# Editing an antibody against an actinomycete carrier domain

The binder covers a mostly helical surface of a carrier domain-containing protein from Actinomycetes, where hydrophobic side chains lie beside charged ones. It is an antibody Fv, with chains VH and VL. All structures and binding effects here are model predictions, not experimental findings.

Target: MSDSTTANDTRDILGGYVQELIGIEEVGQDDLLLDIGGNSLIATMLANRVELAWDFRPTMIELMTCKFGELVDLCTERRGFHGK

Starting design: VH: EVQLVESGGDLVKPGGSLKLSCAASRFTFSDYEFSWVRQTPDKRLEWVATILTSGSLKYYPDSVKGRFTISRDNAKNTLYLQMSSLRSEDTAMYYCARYDDDFIAYWGQGTSVTVSS VL: DVVMTQTPLSLPVSLGDQASISCRSSQSVLNPFGITALHWYLQKPGQSPKVLMYKVSNRASGVSDRFSGSGSGTDFTLKISRVEAEDLGVYFCSQNLGVEVTFGAGTKLELK

A model of the two together, with the target as the first chain:
């Protein structure tokens, strides 16, 4: 139950970052950053936002290869490591 | 500085199973991705598994997919490779490898696996 | 699959020589985020591999400025300006455009 609530919160926050940084209205669960307008600069800015919010940093491998839904799952898991 | 120590290599018969461990220390284990890379007797290097900082995101080449499972225990700072249905071509020195940013930056000393009748 | 082809496979040298090792990929190793994912490793006798160069031209910590890497697209070169005894061993190039990693067959740098 707390995982589902944290997952929804993570999706909303992370989705907001992606929408703002790339300039799009929606981010789908199956979207790759590359396919929706991401690049290394946008990937770096997203990682900075996540670090500021949750005190961990998605790696470049993760940002290159994970679908948005997988990034949400990863961030949800990492938030749970330290109760954040 | 970074320390990676593999263990669990052994002599096994074809069709057997083996679980390798990599004990990590002197860094925050949960921040990093890891791979297993093997060096075959002809000295070629072959990637065999990668696990992201999420323990659920795992990748394998076709040569080992379905037979090998990479896993991590962040509480114990330990990386694992569960090998099953072992074949003679799996004979190699197995290295634990840590990524730094987006490339392999650190290698352990290796643990030797021999698959022979 | 991205195939990495190294030449030569064996490079006999005298100490003090300049050495040059080639690595060619079967396709571009420039990843979608604009990073060229081409790295070099040195395996000295009896040791595990160690990172030497990453992302073409960046020297790993503690690596002498006698080493330089260059190249783009599919063609890459590692140069050693003056070979020293501690440089002997096997040099591997690698790529990881994504999660898959492939390595060249290695170039053995050895004394004549």
């Amino acid at each position: 139950m707390s995982d589902s609530t944290t997952a929804n919160d993570t999706r909303d926050i992370l989705g907001g970052y992606v929408q703002e940084l790339i300039g799009i209205e929606e981010v789908g669960q199956d979207d790759l950053l590359l396919d929706i307008g991401g690049n290394s600069l946008i990937a770096t800015m997203l990682a900075n936002r996540v670090e500021l919010a949750w005190d961990f940093r998605p790696t470049m491998i993760e940002l290159m290869t994970c679908k948005f839904g997988e990034l949400v799952d990863l961030c949800t898991e990492r938030r749970g490591f330290h109760g954040k | 500085e970074v320390q990676l120590v593999e263990s669990g290599g052994d002599l096994v018969k074809p069709g057997g199973s083996l679980k390798l461990s990599c004990a990590a220390s002197r860094f925050t284990f949960s921040d990093y991705e890891f791979s297993w890379v093997r060096q075959t007797p002809d000295k070629r290097l072959e990637w065999v598994a990668t696990i992201l900082t999420s323990g659920s995101l795992k990748y394998y080449p076709d040569s080992v997919k379905g037979r090998f499972t990479i896993s991590r225990d962040n509480a114990k700072n330990t990386l694992y490779l569960q090998m099953s249905s072992l074949r003679s071509e799996d004979t190699a020195m197995y290295y634990c490898a840590r990524y730094d940013d987006d490339f392999i930056a650190y290698w352990g000393q290796g643990t030797s696996v021999t698959v022979s009748s | 699959d991205v195939v990495m082809t190294q030449t030569p496979l064996s490079l006999p040298v005298s100490l003090g020589d300049q050495a040059s090792i080639s690595c060619r990929s079967s396709q571009s190793v420039l990843n979608p985020f604009g990073i060229t994912a081409l790295h070099w490793y040195l395996q000295k006798p009896g040791q595990s591999p160690k990172v030497l160069m990453y992302k073409v031209s960046n020297r790993a910590s503690g690596v002498s400025d006698r080493f330089s890497g260059s190249g783009s697209g599919t063609d890459f070169t590692l140069k050693i300006s003056r070979v020293e005894a501690e440089d002997l061993g096997v040099y591997f190039c690698s790529q990881n455009l994504g999660v898959e990693v492939t390595f060249g067959a290695g170039t053995k740098l050895e004394l004549k």

Binder residues are marked VH or VL and numbered sequentially along each chain, rather than by an antibody scheme. Unmarked residues are the target's. Each variant is built on and compared with the reference, the best design so far.

## Serine in place of VH Gly55, valine in place of VL Leu30

VH Gly55, in CDR-H2, hydrogen-bonds to Glu77 through its backbone, while VL Leu30, in CDR-L1, has no steady target contact. What verdict would you give this pair?

Favourable: predicted binding goes up, and both edits enter the reference. Serine keeps the backbone bond and adds a side-chain bond to Glu77, though VH Thr53 loses contact with Arg78. Valine makes no steady contact either. A hydroxyl suits a carboxylate, but neither edit is tested alone.

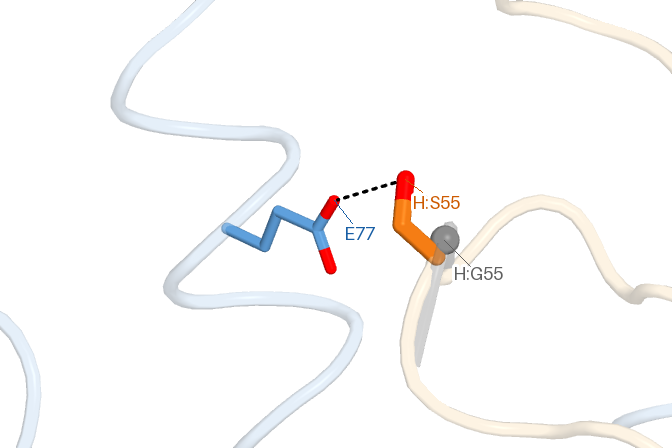
Serine in place of VH Gly55 beside Glu77, with the old side chain gray, the new one orange and target residues blue. Each close-up shows one of several predicted models, with close polar atoms joined by dashes; the description keeps to bonds found in a majority of the models.

## Valine in place of VH Asp101

This CDR-H3 aspartate rests against Met60 and hydrogen-bonds to its backbone. How does valine affect recognition?

Predicted recognition suffers badly. Valine still touches Met60, and VH Thr53 regains a bond to Arg78, but the bond to the Met60 backbone is gone. Hydrophobic contact apparently cannot replace that polar anchor.

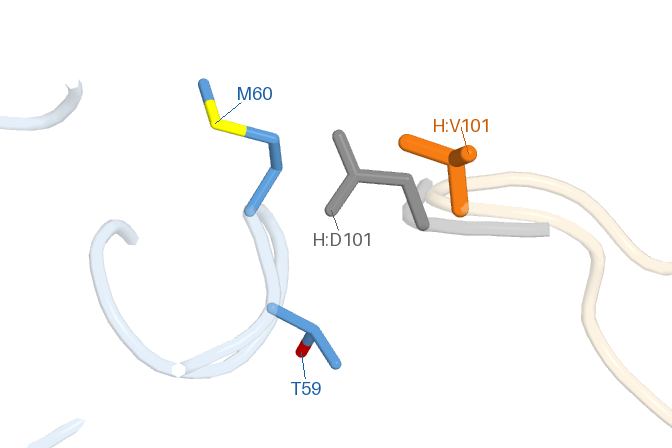
Valine in place of VH Asp101, with Thr59 and Met60.

## Tyrosine in place of VH Thr53

VH Thr53, in CDR-H2, sits against Glu62 and hydrogen-bonds to it through both backbone and side chain. What's the verdict on tyrosine?

Unfavourable, with much weaker predicted binding. The ring leaves Glu62 for Leu74, Glu77 and Arg78, while VH Ser54 loses Leu74 and VH Ser55 its bonds to Glu77. Despite new contacts elsewhere, the bulky ring seems to disrupt the loop's hydrogen bonding.

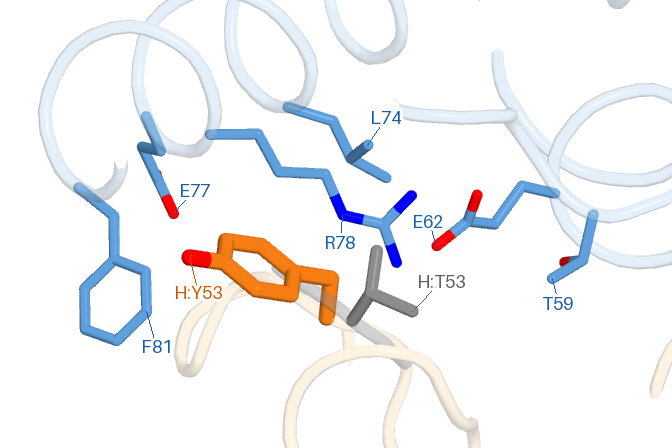
Tyrosine in place of VH Thr53, with Glu62, Leu74, Glu77 and Arg78.

## Tyrosine in place of VH Asp101, serine in place of VL Asn31

The aspartate holds the Met60 backbone, and the CDR-L1 asparagine lies against Met64. What verdict would you give these edits?

Unfavourable: predicted binding falls steeply, and no reliable pose emerges. Losing the aspartate's anchor could be enough, as valine suggests, but the serine's share is unknown.

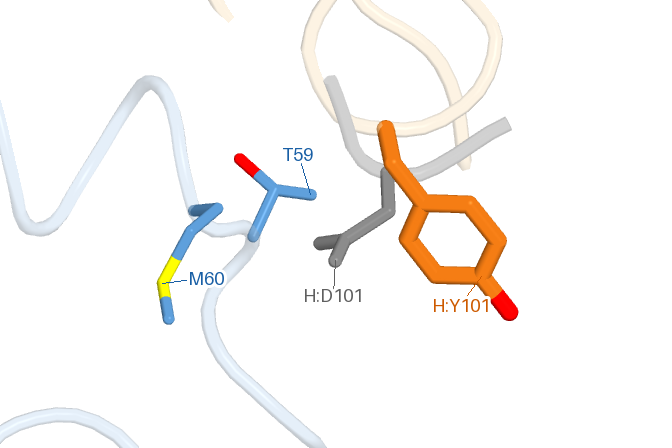
Tyrosine in place of VH Asp101, with Thr59 and Met60.

## Methionine in place of VH Ser30, histidine in place of VH Thr53

VH Ser30, in CDR-H1, touches Phe81, and VH Thr53 bonds to Glu62. What happens to recognition when both change?

Predicted recognition is far poorer, and the binder cannot be placed with confidence. Histidine may fit badly where the small threonine meets Glu62, although this variant cannot separate the edits.

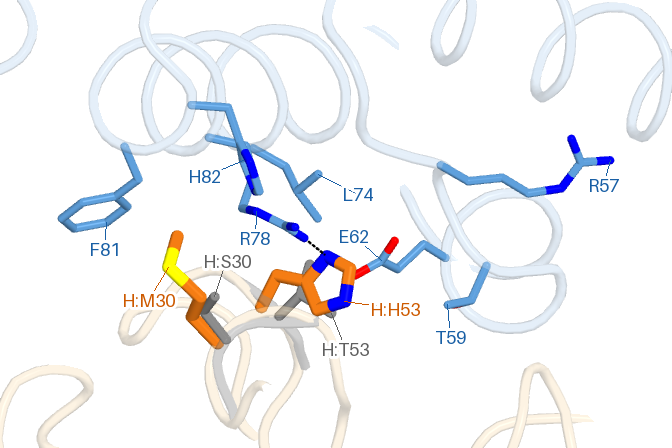
Methionine in place of VH Ser30 and histidine in place of VH Thr53, with Glu62, Arg78, Phe81 and His82.

## Glycine in place of VH Leu57

This CDR-H2 leucine leans on Glu70. What's the verdict on glycine?

Unfavourable, with a large predicted loss and no dependable pose. Glycine removes the side chain and frees the backbone, so it may both give up the Glu70 contact and loosen the loop.

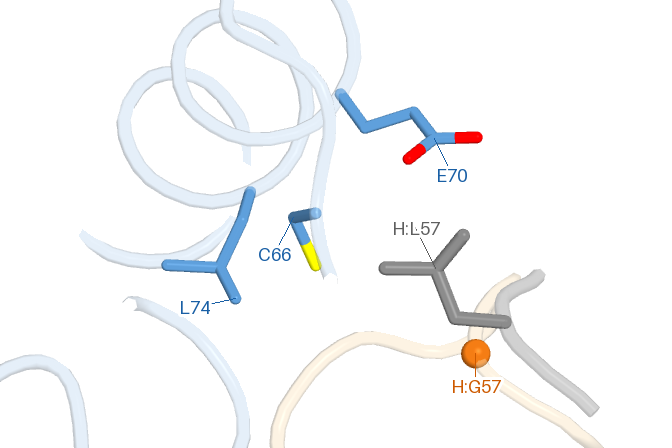
Glycine in place of VH Leu57, with Cys66, Glu70 and Leu74.

## Asparagine in place of VH Thr53, isoleucine in place of VL Leu97

The threonine bonds to Glu62, while the CDR-L3 leucine only grazes Met64. What verdict would you give this combination?

Unfavourable: modelled binding drops sharply, and the pose is uncertain. Asparagine can hydrogen-bond, but its different reach and shape may not suit Glu62. Isoleucine could also contribute.

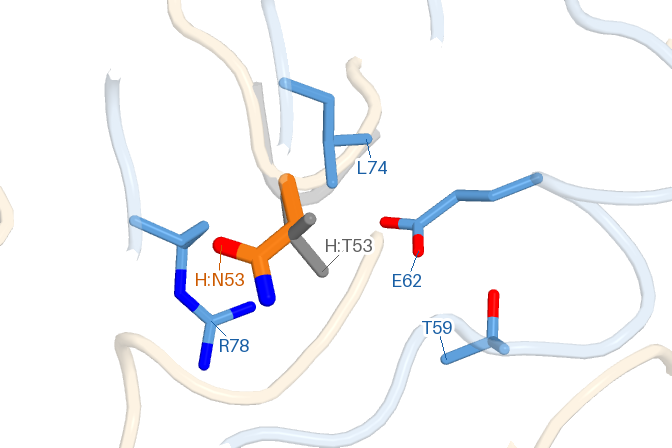
Asparagine in place of VH Thr53, with Thr59, Glu62, Leu74 and Arg78.

## Asparagine in place of VH Thr53, tyrosine in place of VL Phe33

The threonine holds Glu62. VL Phe33, in CDR-L1, nestles among Leu34, Asn39, Ser40, Ala43, Met60, Leu63 and Met64. How does recognition respond?

It suffers greatly in the prediction, with no trustworthy pose. A hydroxyl could be hard to bury in this largely hydrophobic pocket, but the asparagine also appears in the previous variant, so the loss cannot be pinned on tyrosine.

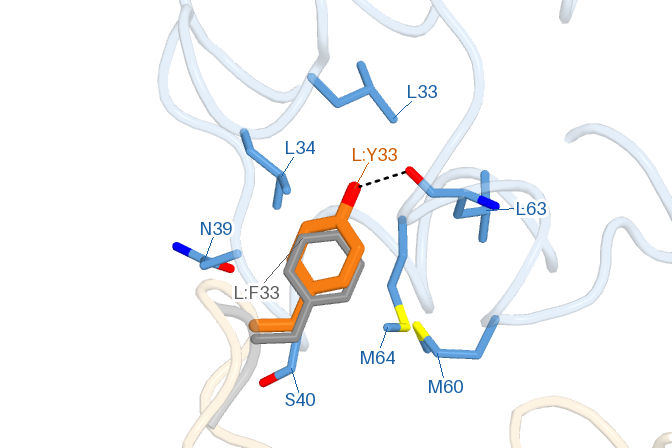
Tyrosine in place of VL Phe33, with Leu34, Asn39, Ser40, Met60, Leu63 and Met64.

## Proline in place of VH Asp31

This CDR-H1 aspartate forms a salt bridge with Arg78. What's the verdict on proline?

Unfavourable, with far weaker predicted binding. Proline only brushes Thr59 and Arg78. The lost charge pair is the likely cause, perhaps compounded by proline's restricted backbone.

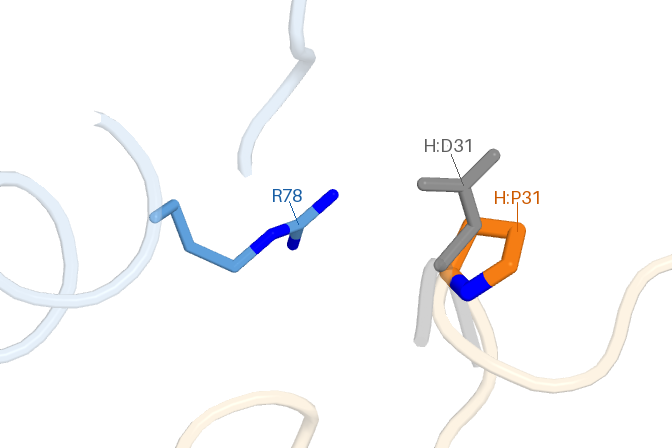
Proline in place of VH Asp31, beside Arg78.

## Isoleucine in place of VH Asp101

The aspartate touches Met60 and bonds to its backbone. What verdict would you give isoleucine?

Unfavourable: expected binding goes far down, and no convincing pose is found. Like valine and tyrosine, isoleucine lacks the short carboxylate that seems to secure this loop.

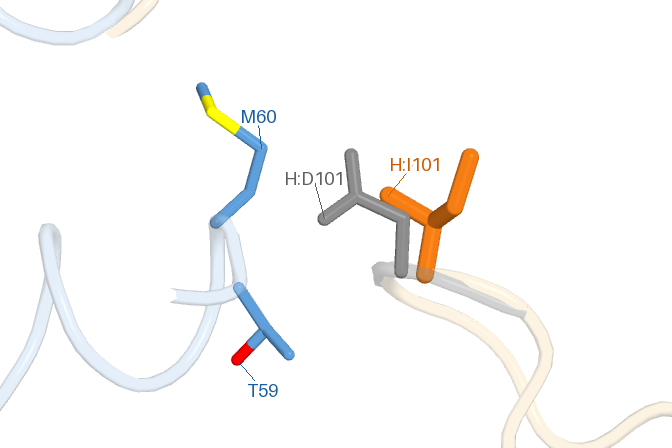
Isoleucine in place of VH Asp101, with Thr59 and Met60.

## Alanine in place of VL Pro32

This CDR-L1 proline lies against Leu34. What does alanine do to recognition?

Predicted recognition suffers. Alanine still touches Leu34, and VH Thr53 picks up a bond to Arg78, so the contacts do not explain the loss.

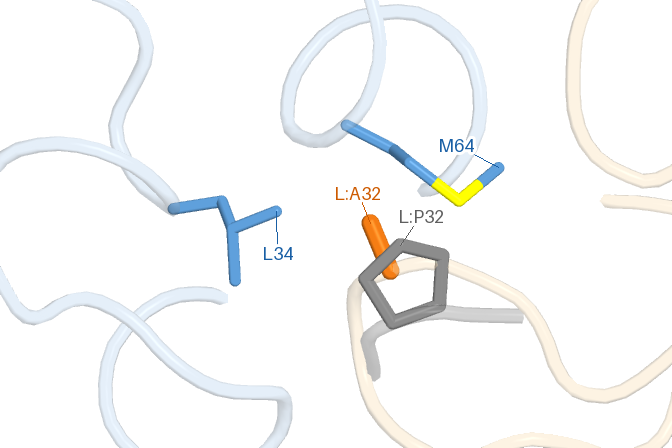
Alanine in place of VL Pro32, with Leu34 and Met64.

## Lysine in place of VL Pro32

The reference still has proline against Leu34. What's the verdict on lysine?

Unfavourable, with weaker predicted binding. Lysine keeps the Leu34 contact but finds no partner for its charge. Elsewhere, VH Thr53 touches Arg78 and VH Glu33 leaves Ile61, changes that offer no clear explanation.

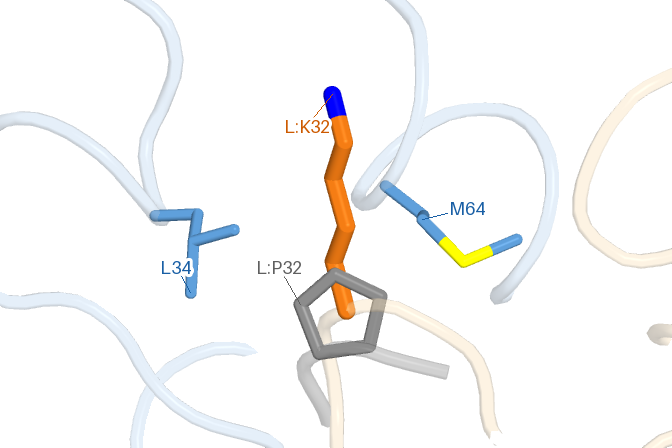
Lysine in place of VL Pro32, with Leu34 and Met64.

## Glycine in place of VL Pro32

This edit also replaces the ring that meets Leu34. What verdict would you give it?

Favourable: predicted binding rises, and glycine joins the reference. It only skims Leu34 and Met64, so added contact is an unlikely cause. Glycine may allow a backbone shape that proline, alanine and lysine resist, perhaps helping neighbouring VL Phe33 settle into its pocket.

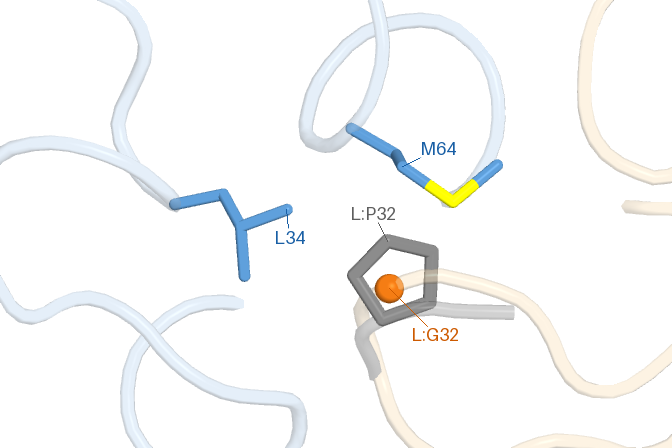
Glycine in place of VL Pro32, with Leu34 and Met64.

## Methionine in place of VH Ser54, glutamate in place of VH Asp102

The CDR-H2 serine touches Leu74 and bonds to Glu77, while the CDR-H3 aspartate grazes Met60 and Ile61. How is recognition affected?

It worsens in the prediction. Methionine meets Asp73 and Leu74, and glutamate rests on Met60. However, VH positions 54 and 55 both lose their bonds to Glu77, and framework VH Asn74 leaves Phe81. Those lost bonds plausibly outweigh the new contacts, though neither edit is isolated.

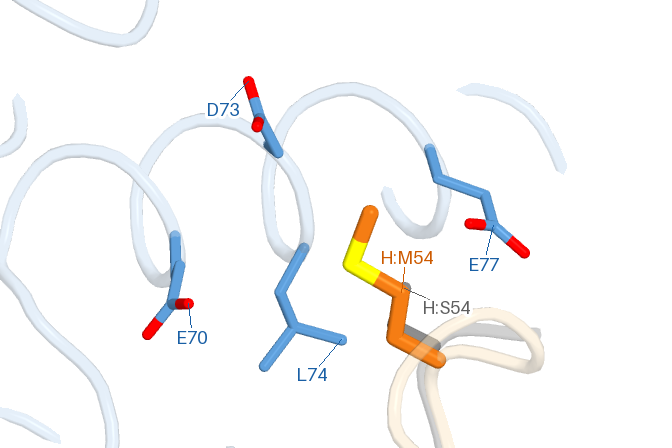
Methionine in place of VH Ser54, with Glu70, Asp73, Leu74 and Glu77.

## Tyrosine in place of VH Leu52, leucine in place of VL Val99

VH Leu52, in CDR-H2, presses on Glu62, and VL Val99, in CDR-L3, lightly touches Ile61 and Thr65. What's the verdict on enlarging both?

Unfavourable, with much weaker modelled binding. Tyrosine contacts Glu62 and Cys66 and hydrogen-bonds to Thr65, which leucine also lies against. These gains do not account for the result. Crowding near Thr65 is possible, from either edit or both.

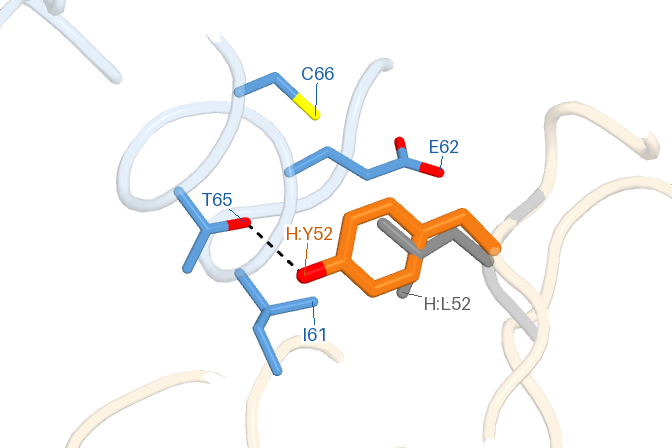
Tyrosine in place of VH Leu52, with Ile61, Glu62, Thr65 and Cys66.

## Isoleucine in place of VH Ser30

In the current reference, this serine bonds to Arg78 through its backbone. What verdict would you give isoleucine?

Favourable: predicted binding improves, and the edit is carried forward. The backbone bond survives, while the side chain settles against Phe81 and His82. Covering these rings probably adds hydrophobic contact without sacrificing a polar one.

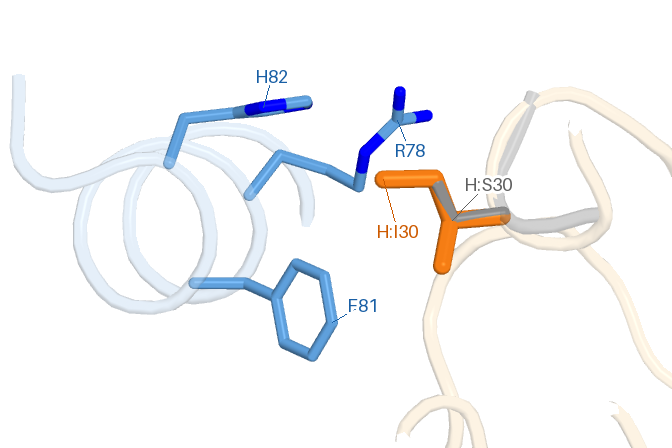
Isoleucine in place of VH Ser30, with Arg78, Phe81 and His82.

## Lysine in place of VH Glu33, histidine in place of VL Asn31

The CDR-H1 glutamate touches and hydrogen-bonds to Thr59, close to the like charge of Glu62. The asparagine rests on Met64. What becomes of recognition?

Predicted recognition suffers severely, and no pose is well supported. Lysine might be expected to complement Glu62, but losing the Thr59 bond may cost more. Histidine may be responsible instead, or as well.

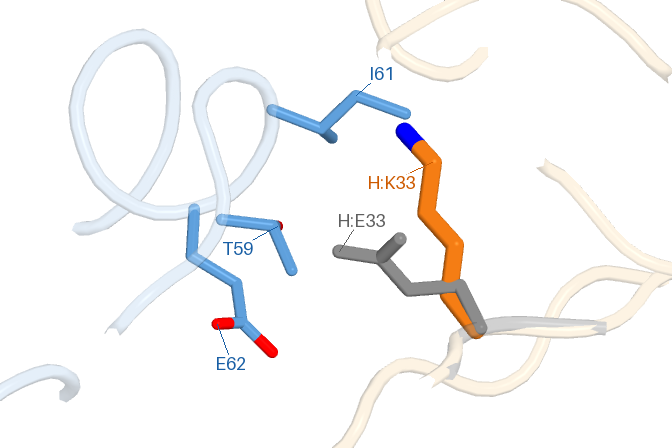
Lysine in place of VH Glu33, laid onto the reference's pose, with Thr59, Ile61 and Glu62.

## Proline in place of VH Thr53, glutamate in place of VH Asp102

The threonine bonds to Glu62, and the aspartate just reaches Met60 and Ile61. What's the verdict on this pair?

Unfavourable, with far weaker predicted binding. Glutamate meets Met60, and proline touches Glu62 without bonding to it. VH Ile30 also loses its bond to Arg78, and VH Ser54 its bond to Glu77. Proline has neither a hydroxyl nor a backbone NH, making it the likelier cause, though glutamate's part is unresolved.

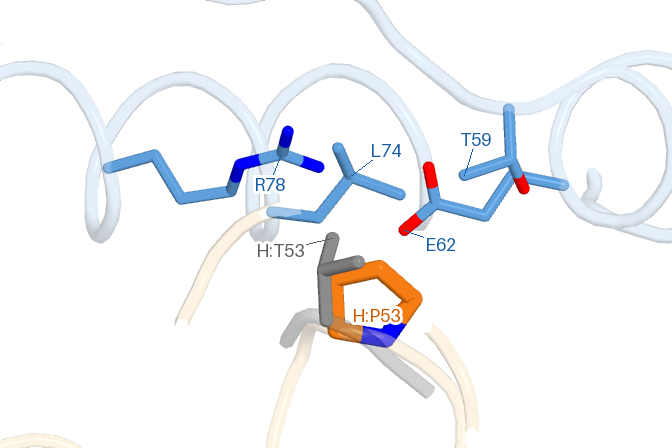
Proline in place of VH Thr53, with Thr59, Glu62, Leu74 and Arg78.

## The resulting design and what the target wants

The best design carries VH Ile30, VH Ser55, VL Val30 and VL Gly32. Its predicted binding is far better than the starting design's, and its interface is modelled with confidence.

Final design: VH: EVQLVESGGDLVKPGGSLKLSCAASRFTFIDYEFSWVRQTPDKRLEWVATILTSSSLKYYPDSVKGRFTISRDNAKNTLYLQMSSLRSEDTAMYYCARYDDDFIAYWGQGTSVTVSS VL: DVVMTQTPLSLPVSLGDQASISCRSSQSVVNGFGITALHWYLQKPGQSPKVLMYKVSNRASGVSDRFSGSGSGTDFTLKISRVEAEDLGVYFCSQNLGVEVTFGAGTKLELK

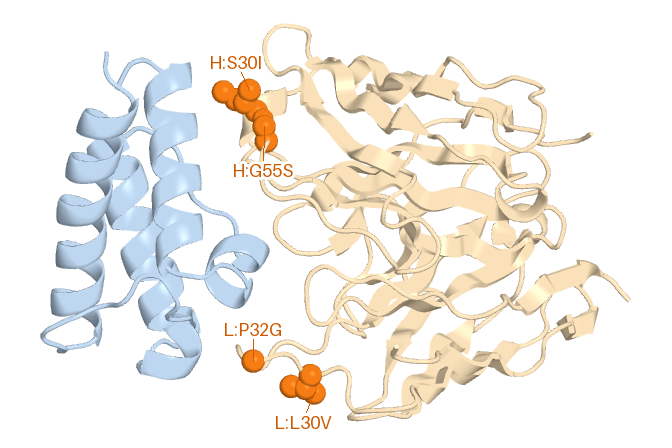
The whole final complex, with the target pale blue, the binder pale orange and side chains that differ from the start as orange spheres.

The predictions favour short polar side chains at the anchors: VH Asp101 for the Met60 backbone, VH Thr53 for Glu62 and VH Asp31 for Arg78. Evidence from paired edits also supports serines at VH 54 and 55 for Glu77 and, more tentatively, VH Glu33 for Thr59.

Around these, they favour hydrophobic contact from VH Ile30 on Phe81 and His82, and from VH Leu57 on Glu70. VL Phe33 fills the pocket lined by Leu34, Met60, Leu63 and Met64, though it is never changed alone. Beside it, glycine does best of the residues tried at VL 32.

The predictions argue against trading an anchoring hydrogen bond or salt bridge for bulk, putting rings at VH 53, or stripping the side chain from VH 57. On this surface, extra contact seems most useful when the existing polar bonds survive.